# Nanobody mutations against a mite sulfiredoxin

A tryptophan, the only one in its chain, sits on a strand of sulfiredoxin from Sarcoptiformes, at the site examined here with a nanobody binder. Every structure and every effect on binding described below is a prediction made by computer, with nothing measured.

Target sequence: MSSDKLTSIHTAQIDEIHDVPLIVIRRPIPPVLDEVKVKSLMETYKTNPNQIPPIDVMWIKGSEGGNYYYSFGGCHRFEAVKRLKMEKIKCKLFQTSADDLLFYLGTKPDLK

Starting nanobody: QVQLVESGGGVVQPGRSLRLSCAASGSLDYIIEMGWYRQAPGKQRELVASINNIPEETNYADSVKGRFTISRDNSKNTMYLQMNSLKPEDTAVYYCYAQDYIYSRGGRVKQYDYWGQGTQVTVSS

Co-folded model of the target and the binder:
Amino acid sequence: MSSDKLTSIHTAQIDEIHDVPLIVIRRPIPPVLDEVKVKSLMETYKTNPNQIPPIDVMWIKGSEGGNYYYSFGGCHRFEAVKRLKMEKIKCKLFQTSADDLLFYLGTKPDLK
Amino acid sequence: QVQLVESGGGVVQPGRSLRLSCAASGSLDYIIEMGWYRQAPGKQRELVASINNIPEETNYADSVKGRFTISRDNSKNTMYLQMNSLKPEDTAVYYCYAQDYIYSRGGRVKQYDYWGQGTQVTVSS
């Protein structure tokens, strides 16, 4: 059981789900991966992708208008998509501020 | 690596329309946002309109809402600004802008901001 189920399954709405390119998503915390779970998710992405809930992604506007996308949960889903060489992953976006990064990183990056 | 080329500016009478185009060329990975800024003589550059891809949304300055429409053709990496009901206060140099995410050295992703050189729009009788 991963943290990937924590935030989106019960509250996700279709108009809030976005296909986000992996390259724009920042994941600064190294994942702890269960290989059996990753491989199971890879198979599910191939056969029944709609059964996999979106990962949560923080969208942050910088002080000079930059766009920044942070993900802290969903490491197995992210890894599965990456290994499958998929370009994008289903995400639930929510706009927040760089202040919220303090809780995850212990510091606030200067996002412009 | 990326070049933005504006076209479509000119001199028109009040109440008329112009359509600006911005073509993006070069090595593009992912354009997150494109838009238009303008700068009138003696004034600071101001946002006119923008399109964000993630999430999909458009934004307009209050002074142009209902008159201007921004759109894009992703197959050609081209953005358009339809400017209707033009007023003398719309006179400015209009700049195309784009934000892109590109893989850089060592596989790190970096955000890049690109600007065009501008196209003049003059609304006068």
């Amino acid at each position: 059981m991963s943290s990937d189920k924590l935030t989106s399954i019960h509250t996700a709405q279709i108009d809030e789900i976005h296909d986000v390119p992996l390259i724009v998503i920042r994941r600064p915390i190294p994942p702890v991966l269960d290989e059996v779970k990753v491989k199971s998710l890879m198979e599910t992405y191939k056969t029944n992708p709609n059964q996999i809930p979106p990962i949560d992604v923080m969208w942050i506007k910088g002080s000079e208008g930059g766009n920044y996308y942070y993900s802290f949960g969903g490491c197995h889903r992210f890894e599965a998509v990456k290994r499958l060489k998929m370009e994008k992953i289903k995400c639930k976006l929510f706009q927040t501020s760089a202040d919220d990064l303090l809780f995850y990183l212990g510091t606030k990056p200067d996002l412009k | 690596q990326v070049q933005l080329v504006e076209s479509g500016g000119g001199v028109v009478q009040p109440g008329r329309s112009l359509r600006l185009s911005c073509a993006a060329s070069g090595s593009l990975d992912y354009i997150i946002e494109m838009g238009w800024y303008r700068q009138a003589p003696g004034k600071q550059r101001e946002l006119v309109a923008s399109i964000n891809n993630i999430p999909e949304e458009t934004n307009y300055a209050d002074s142009v809402k209902g008159r201007f429409t921004i759109s894009r053709d992703n197959s050609k990496n081209t953005m358009y600004l339809q400017m209707n009901s033009l007023k003398p206060e719309d006179t400015a140099v209009y700049y195309c802008y784009a934000q892109d995410y590109i893989y850089s050295r060592g596989g790190r992703v970096k955000q890049y901001d690109y600007w065009g050189q501008g196209t003049q729009v003059t609304v006068s009788s």

Residues are numbered sequentially along each chain, without an antibody numbering scheme. Each design mutates the running best and is compared with it. The starting nanobody fills that role first, although it has no reliable pose on the target.

## Y30->L and E33->R

Both mutations lie in the binder's CDR1, where the old residues have no contacts that can be assigned. The pair is predicted to be tolerated, with no real change, and the start remains the running best. L30 rests against target P21 and I23, while R33 lies on target G65 and hydrogen bonds to its backbone. These contacts bring no evident gain.

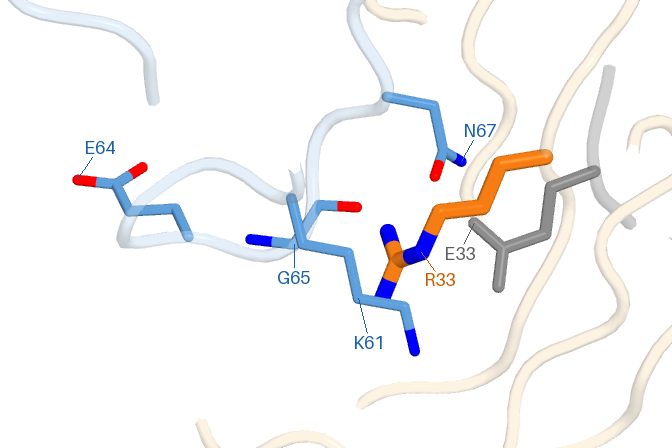
E33->R near target K61, E64, G65 and N67, with the old side chain gray, the new one orange and target residues blue. In every panel, a dashed line is a polar contact in that particular model; some don't hold up in repeat predictions, and the text doesn't count them.

## I32->M and I54->L

Isoleucines in CDR1 and CDR2, neither with a defined target partner, give way to other hydrophobic residues. The prediction is that this is damaging. The variant also lacks a trustworthy pose, so contacts cannot explain the decline.

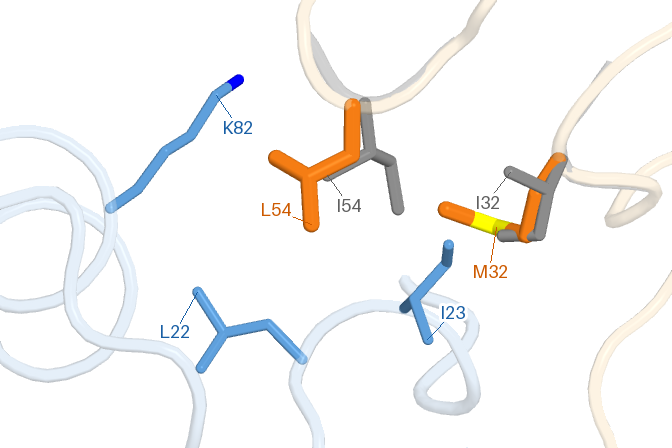
I54->L and I32->M with target L22, I23 and K82, the old binder laid onto the new pose.

## I32->V, E56->P, Q99->E and V109->A

These mutations span all three CDRs of the still unplaced starting binder. Together they are predicted to be advantageous, and the design becomes the running best.

A pose now emerges. Binder E99 lies against target G66 and N67, hydrogen bonding to both the backbone and side chain of N67. A109 sits on target I23, V32 grazes target V24, N67 and Y69, and P56 brushes target H18. E99 may supply a polar anchor while proline stiffens CDR2, but the gain belongs to the set.

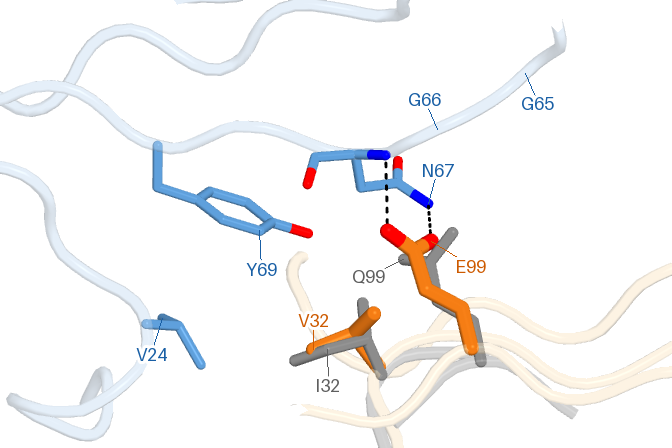
Q99->E and I32->V beside target V24, G65, G66, N67 and Y69.

## N52->R and I54->Y

In CDR2, N52 lightly touches target W59, N67 and Y69. I54 nestles among target V20, P21, V24 and Y69, and its backbone hydrogen bonds to Y69. Enlarging both is predicted to be severely damaging. No dependable pose survives, perhaps because arginine or tyrosine crowds a snug surface.

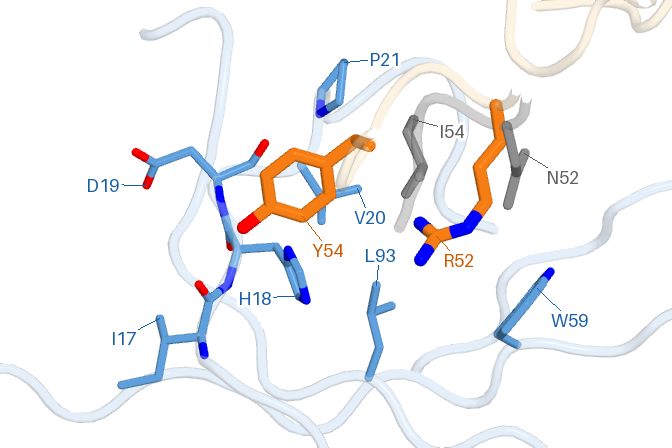
I54->Y and N52->R laid onto the earlier pose, near target H18, V20, P21 and W59.

## I54->L and E99->S

Binder I54 occupies the hydrophobic patch around target V20 and Y69, while E99 bonds to target N67. This combination is predicted to be very damaging, and the pose becomes uncertain. Leucine branches differently from isoleucine and serine has much less reach than glutamate, so either could be responsible.

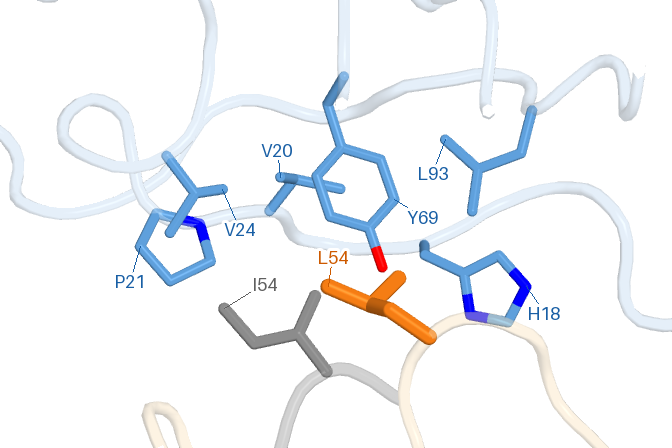
I54->L among target H18, V20, P21, V24, Y69 and L93.

## Y30->A and P56->G

Binder Y30 leans on target P21, and P56 just reaches target H18. The predicted effect of trimming both is highly damaging. The binder can no longer be placed reliably, plausibly because alanine gives up aromatic surface and glycine loosens CDR2.

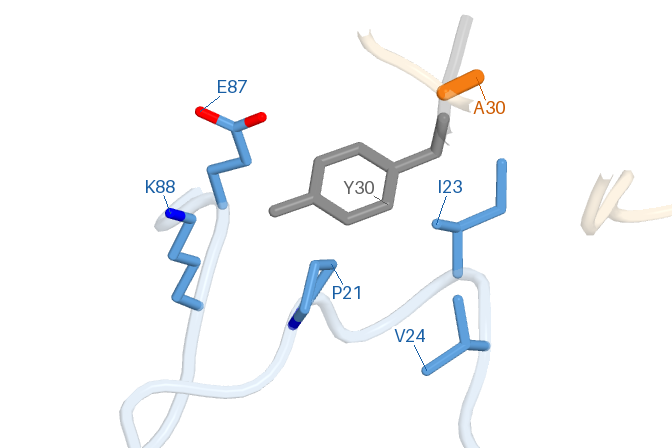
Y30->A laid onto the earlier pose, near target P21, I23 and E87.

## P55->R

P55 in CDR2 fits against target H18, W59 and L93. On its own, this mutation is predicted to be severely damaging, leaving no credible pose. A long, charged side chain probably suits this largely nonpolar spot poorly, and the loop also loses proline's backbone constraint.

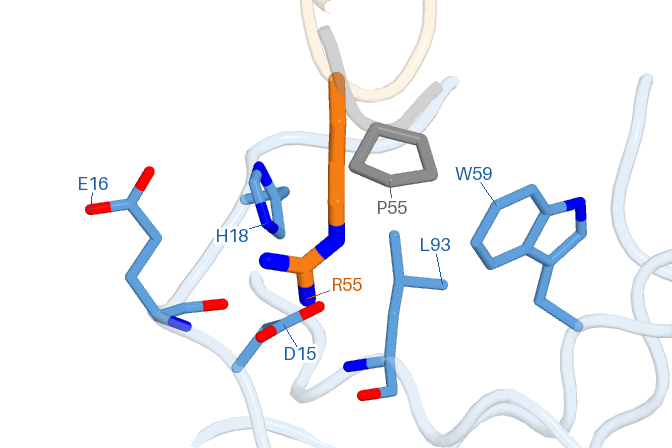
P55->R laid onto the earlier pose, near target H18, W59 and L93.

## Y30->L, N52->D, E99->S and I102->G

Binder Y30 contacts target P21 and E99 bonds to target N67. N52 skims target W59, N67 and Y69, and I102 skims target I23. As a group, the mutations are predicted to be strongly damaging. The pose is lost, as in the earlier design containing E99->S, though neither design isolates that change.

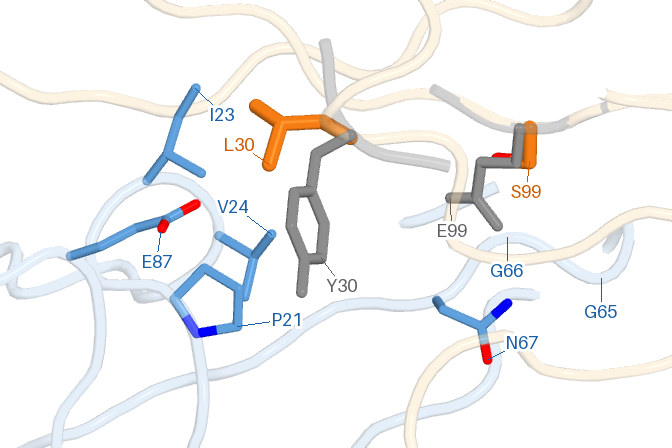
Y30->L and E99->S laid onto the earlier pose, near target P21, I23, G66 and N67.

## E57->L

E57 in CDR2 makes only glancing contact with target W59. Leucine here is predicted to be advantageous and is carried into the running best.

L57 packs against the tryptophan, whose broad ring is probably a better partner for a hydrocarbon than for a carboxylate. Elsewhere, binder Y30 gains contact with target I23 and a hydrogen bond to target E87, and binder N52 bonds to target N67. The whole interface may be seated better.

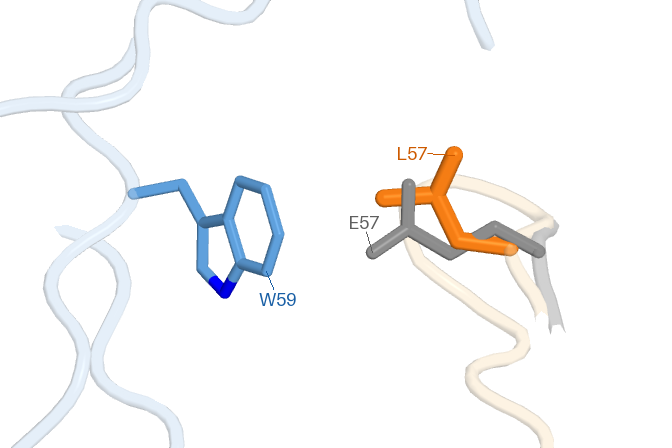
E57->L beside target W59.

## P55->I

In the running best, binder P55 rests on target W59 and L93. Isoleucine is predicted to be very damaging, and no reliable pose remains. Since a hydrophobic replacement fares badly just as arginine does, the position likely depends on proline's compact ring or the backbone shape it imposes.

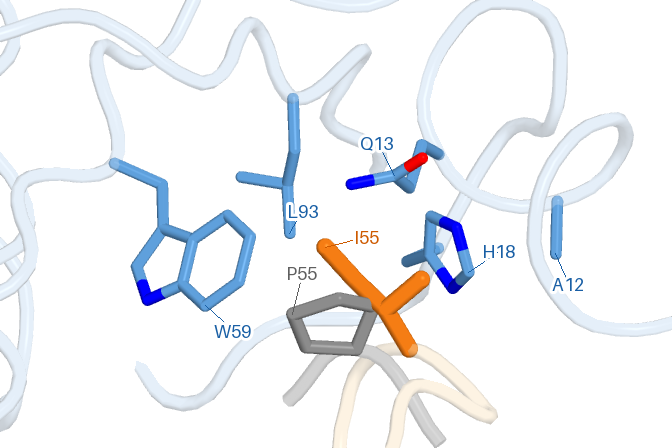
P55->I near target H18, W59 and L93.

## I102->V

I102 in CDR3 only brushes target I23. Shortening it is predicted to be tolerated, with essentially no change, so the running best stands. V102 makes the same faint contact, suggesting that the missing carbon contributes little.

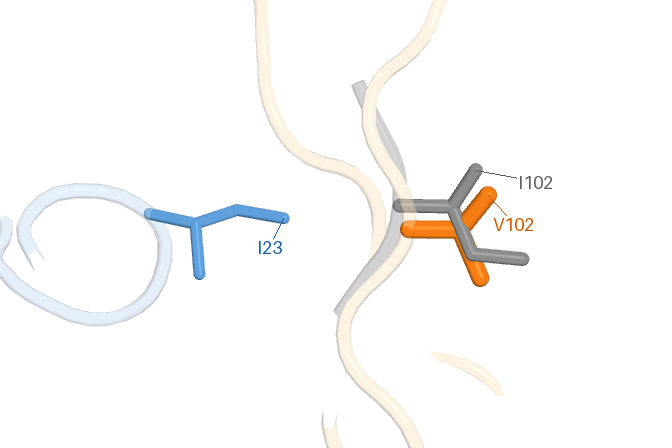
I102->V beside target I23.

## I102->Q and S104->N

Binder I102 grazes target I23, while S104, also in CDR3, has no lasting partner. These mutations are predicted to be advantageous, and both join the running best. Q102 still only grazes target I23 and N104 stays unengaged, so contacts do not explain the gain. Polar amides may simply suit an exposed stretch of loop.

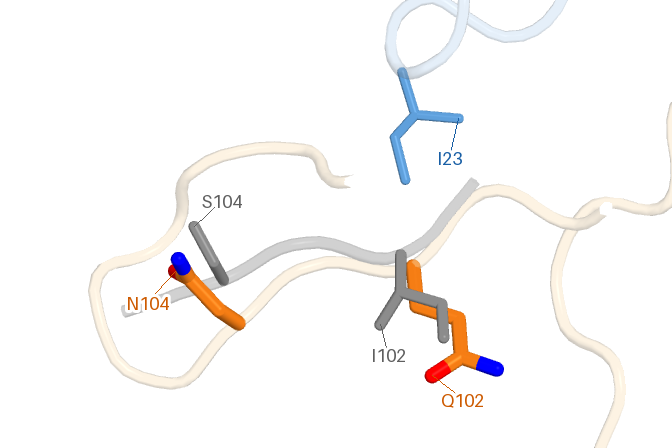
I102->Q and S104->N with target I23.

## P56->R, E99->Q, Q102->E and A109->G

Binder P56 sits on target H18, and E99 engages target G66 and N67. A109 packs against target I23, which Q102 touches lightly. Prediction marks this set as damaging.

R56 retains contact with target H18. Q99 keeps the bonds to target N67 and adds one to the backbone of target G65, but no longer packs there. E102 disengages, and G109 leaves target I23 for a slight touch on target R26. Binder Y30 and I54 also shed some packing, despite new contacts by I54 and Q111. The scattered losses may outweigh the gains.

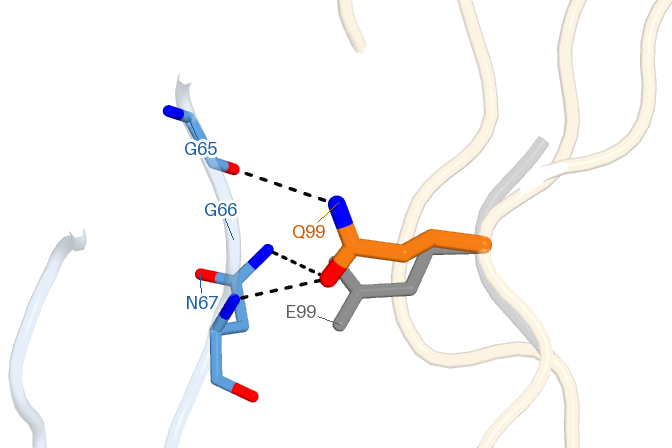
E99->Q beside target G65, G66 and N67.

## P55->V and P56->V

Both CDR2 prolines touch target H18, and P55 also meets target W59 and L93. Replacing them with valines is predicted to be heavily damaging. The pose becomes unreliable, consistent with a need for proline at binder position 55, although P56->V may contribute.

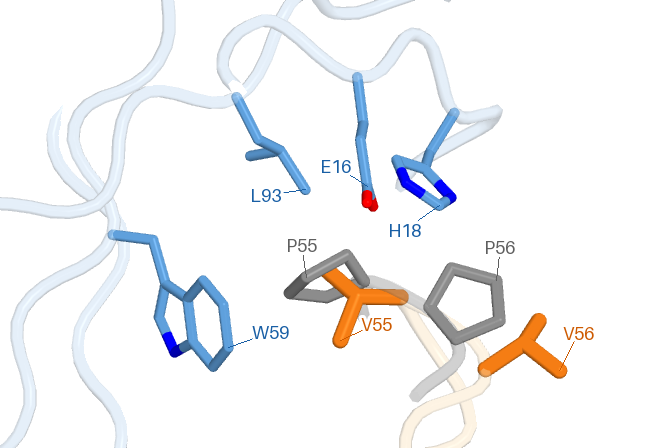
P55->V and P56->V near target E16, H18, W59 and L93.

## E99->L

Binder E99 lies along target G66 and N67, hydrogen bonding to the latter. Leucine is predicted to be damaging. L99 has no persistent target contact, and packing is lost between binder Y30 and target E87 and between binder Q111 and target Y68. Leucine's side chain cannot hydrogen bond, which likely removes an anchor that steadies other contacts.

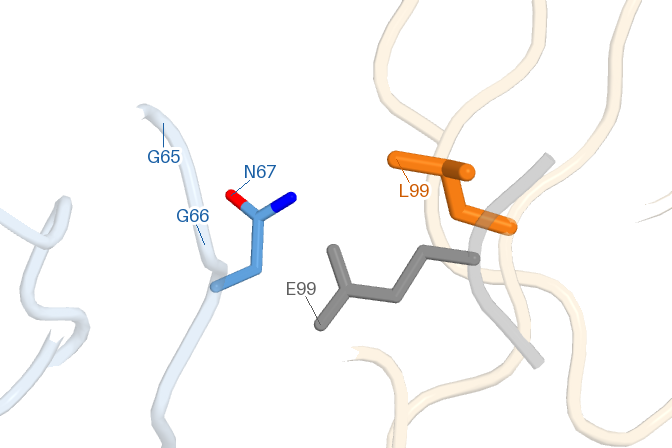
E99->L near target G65, G66 and N67.

## I31->P, E99->L, Q102->G and A109->G

I31 in CDR1 has no stable target contact. Binder E99 bonds to target N67, while Q102 brushes target I23 and A109 packs on it. The combined change is predicted to be damaging.

P31 remains unengaged, G102 skims target I23, and L99 only grazes target G65 to N67. G109 forms a backbone hydrogen bond with target I23, binder Q111 shifts from target Y68 to G66, and binder I54 leaves target V24. The new contacts apparently fail to make up for the missing glutamate.

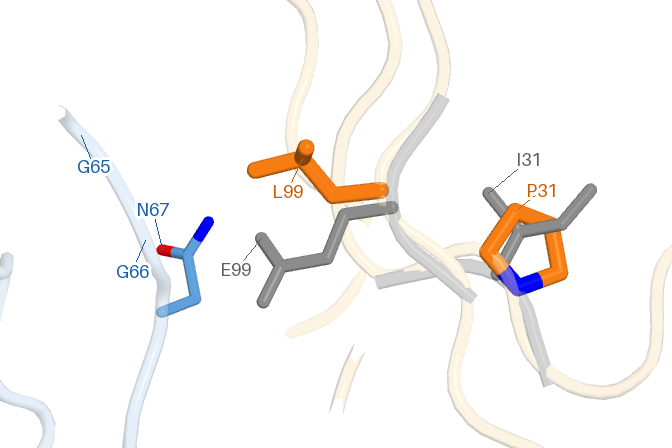
E99->L and I31->P with target G65, G66 and N67.

## E33->D, N52->Q, E99->Y and Q111->Y

All four binder residues hydrogen bond to target N67. E33 also forms a salt bridge with target K61, and Q111 packs against target Y68. Changing them together is predicted to be severely damaging.

The shorter D33 keeps its bond to target N67 but loses the salt bridge. Q52 packs on target W59 and N67 and bonds to target K61 instead. Y99 rests on target G66, Y111 makes only faint contacts, and binder I54 and P56 lose some packing. Dismantling most of the network around target N67 is the likely cause.

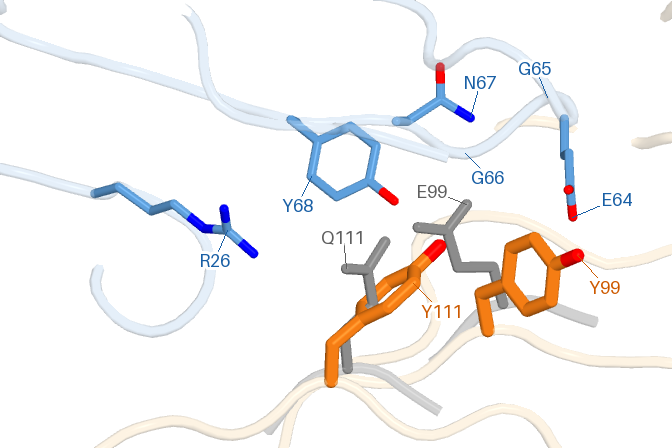
Q111->Y and E99->Y near target R26, G66, N67 and Y68.

## D100->R

D100 in CDR3 has no consistent contact with the target. Reversing its charge is predicted to be advantageous, giving a new running best. R100 does not engage the target either, but neighboring binder Y101 gains packing on target Y69, while binder I54 loses target V24. The benefit may be indirect, through a shift in CDR3.

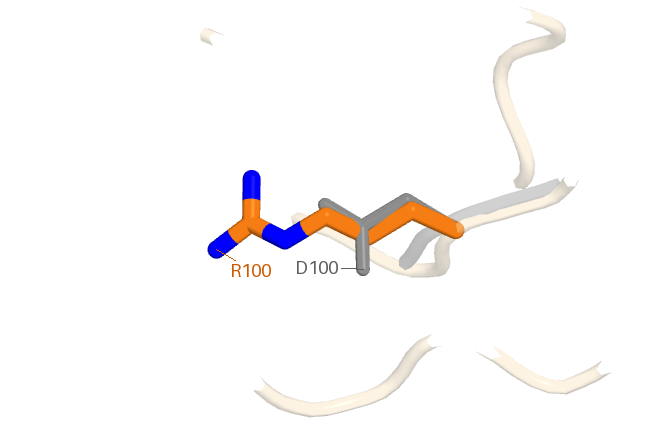
D100->R, with no target residue close enough to draw.

## The final design

The best design overall carries I32->V, E56->P, E57->L, Q99->E, D100->R, I102->Q, S104->N and V109->A. It is predicted to be far better than the start, with a confidently modelled interface.

Final nanobody: QVQLVESGGGVVQPGRSLRLSCAASGSLDYIVEMGWYRQAPGKQRELVASINNIPPLTNYADSVKGRFTISRDNSKNTMYLQMNSLKPEDTAVYYCYAERYQYNRGGRAKQYDYWGQGTQVTVSS

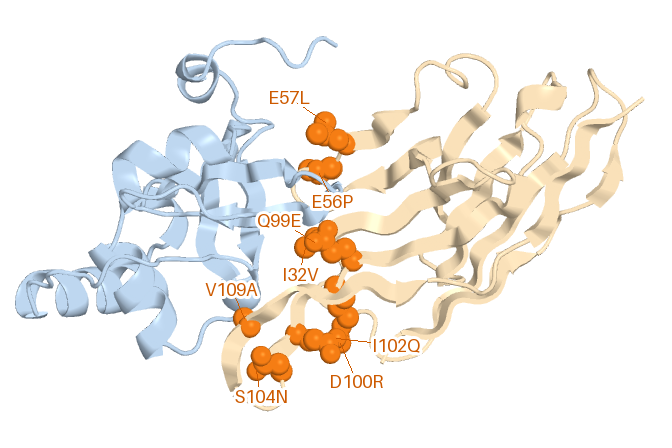
The final complex, with the target pale blue, the binder pale orange and side chains that differ from the start as orange spheres.

## What this target wants

The predictions favor compact, nonpolar CDR2 residues against the target's strands: I54 on target V20, P21 and Y69, P55 on target W59 and L93, P56 on target H18, and L57 on target W59. Single mutations support proline at 55 and leucine over glutamate at 57. The evidence for I54 and P56 comes only from combinations.

Around target N67, they favor hydrogen-bonding side chains, with the clearest support for binder E99. Binder E33 and N52 join this network, E33 also pairs with target K61, and Q111 bonds to target R26 and Y68.

Target I23 is covered by binder Y30, Y101, Y103 and A109. Y30 also bonds to target E87, Y101 reaches target V24, Y69 and the N67 backbone, and V32 packs on target N67 and Y69. Binder Y101 and Y103 are never mutated, so their importance rests on modelled contacts alone.

The predictions argue against replacing binder P55, putting a hydrophobic residue at 99, enlarging 52 and 54 together, or changing several partners of target N67 at once. They leave more freedom at binder positions 100, 102 and 104, where arginine, glutamine and asparagine are favored despite little or no direct contact.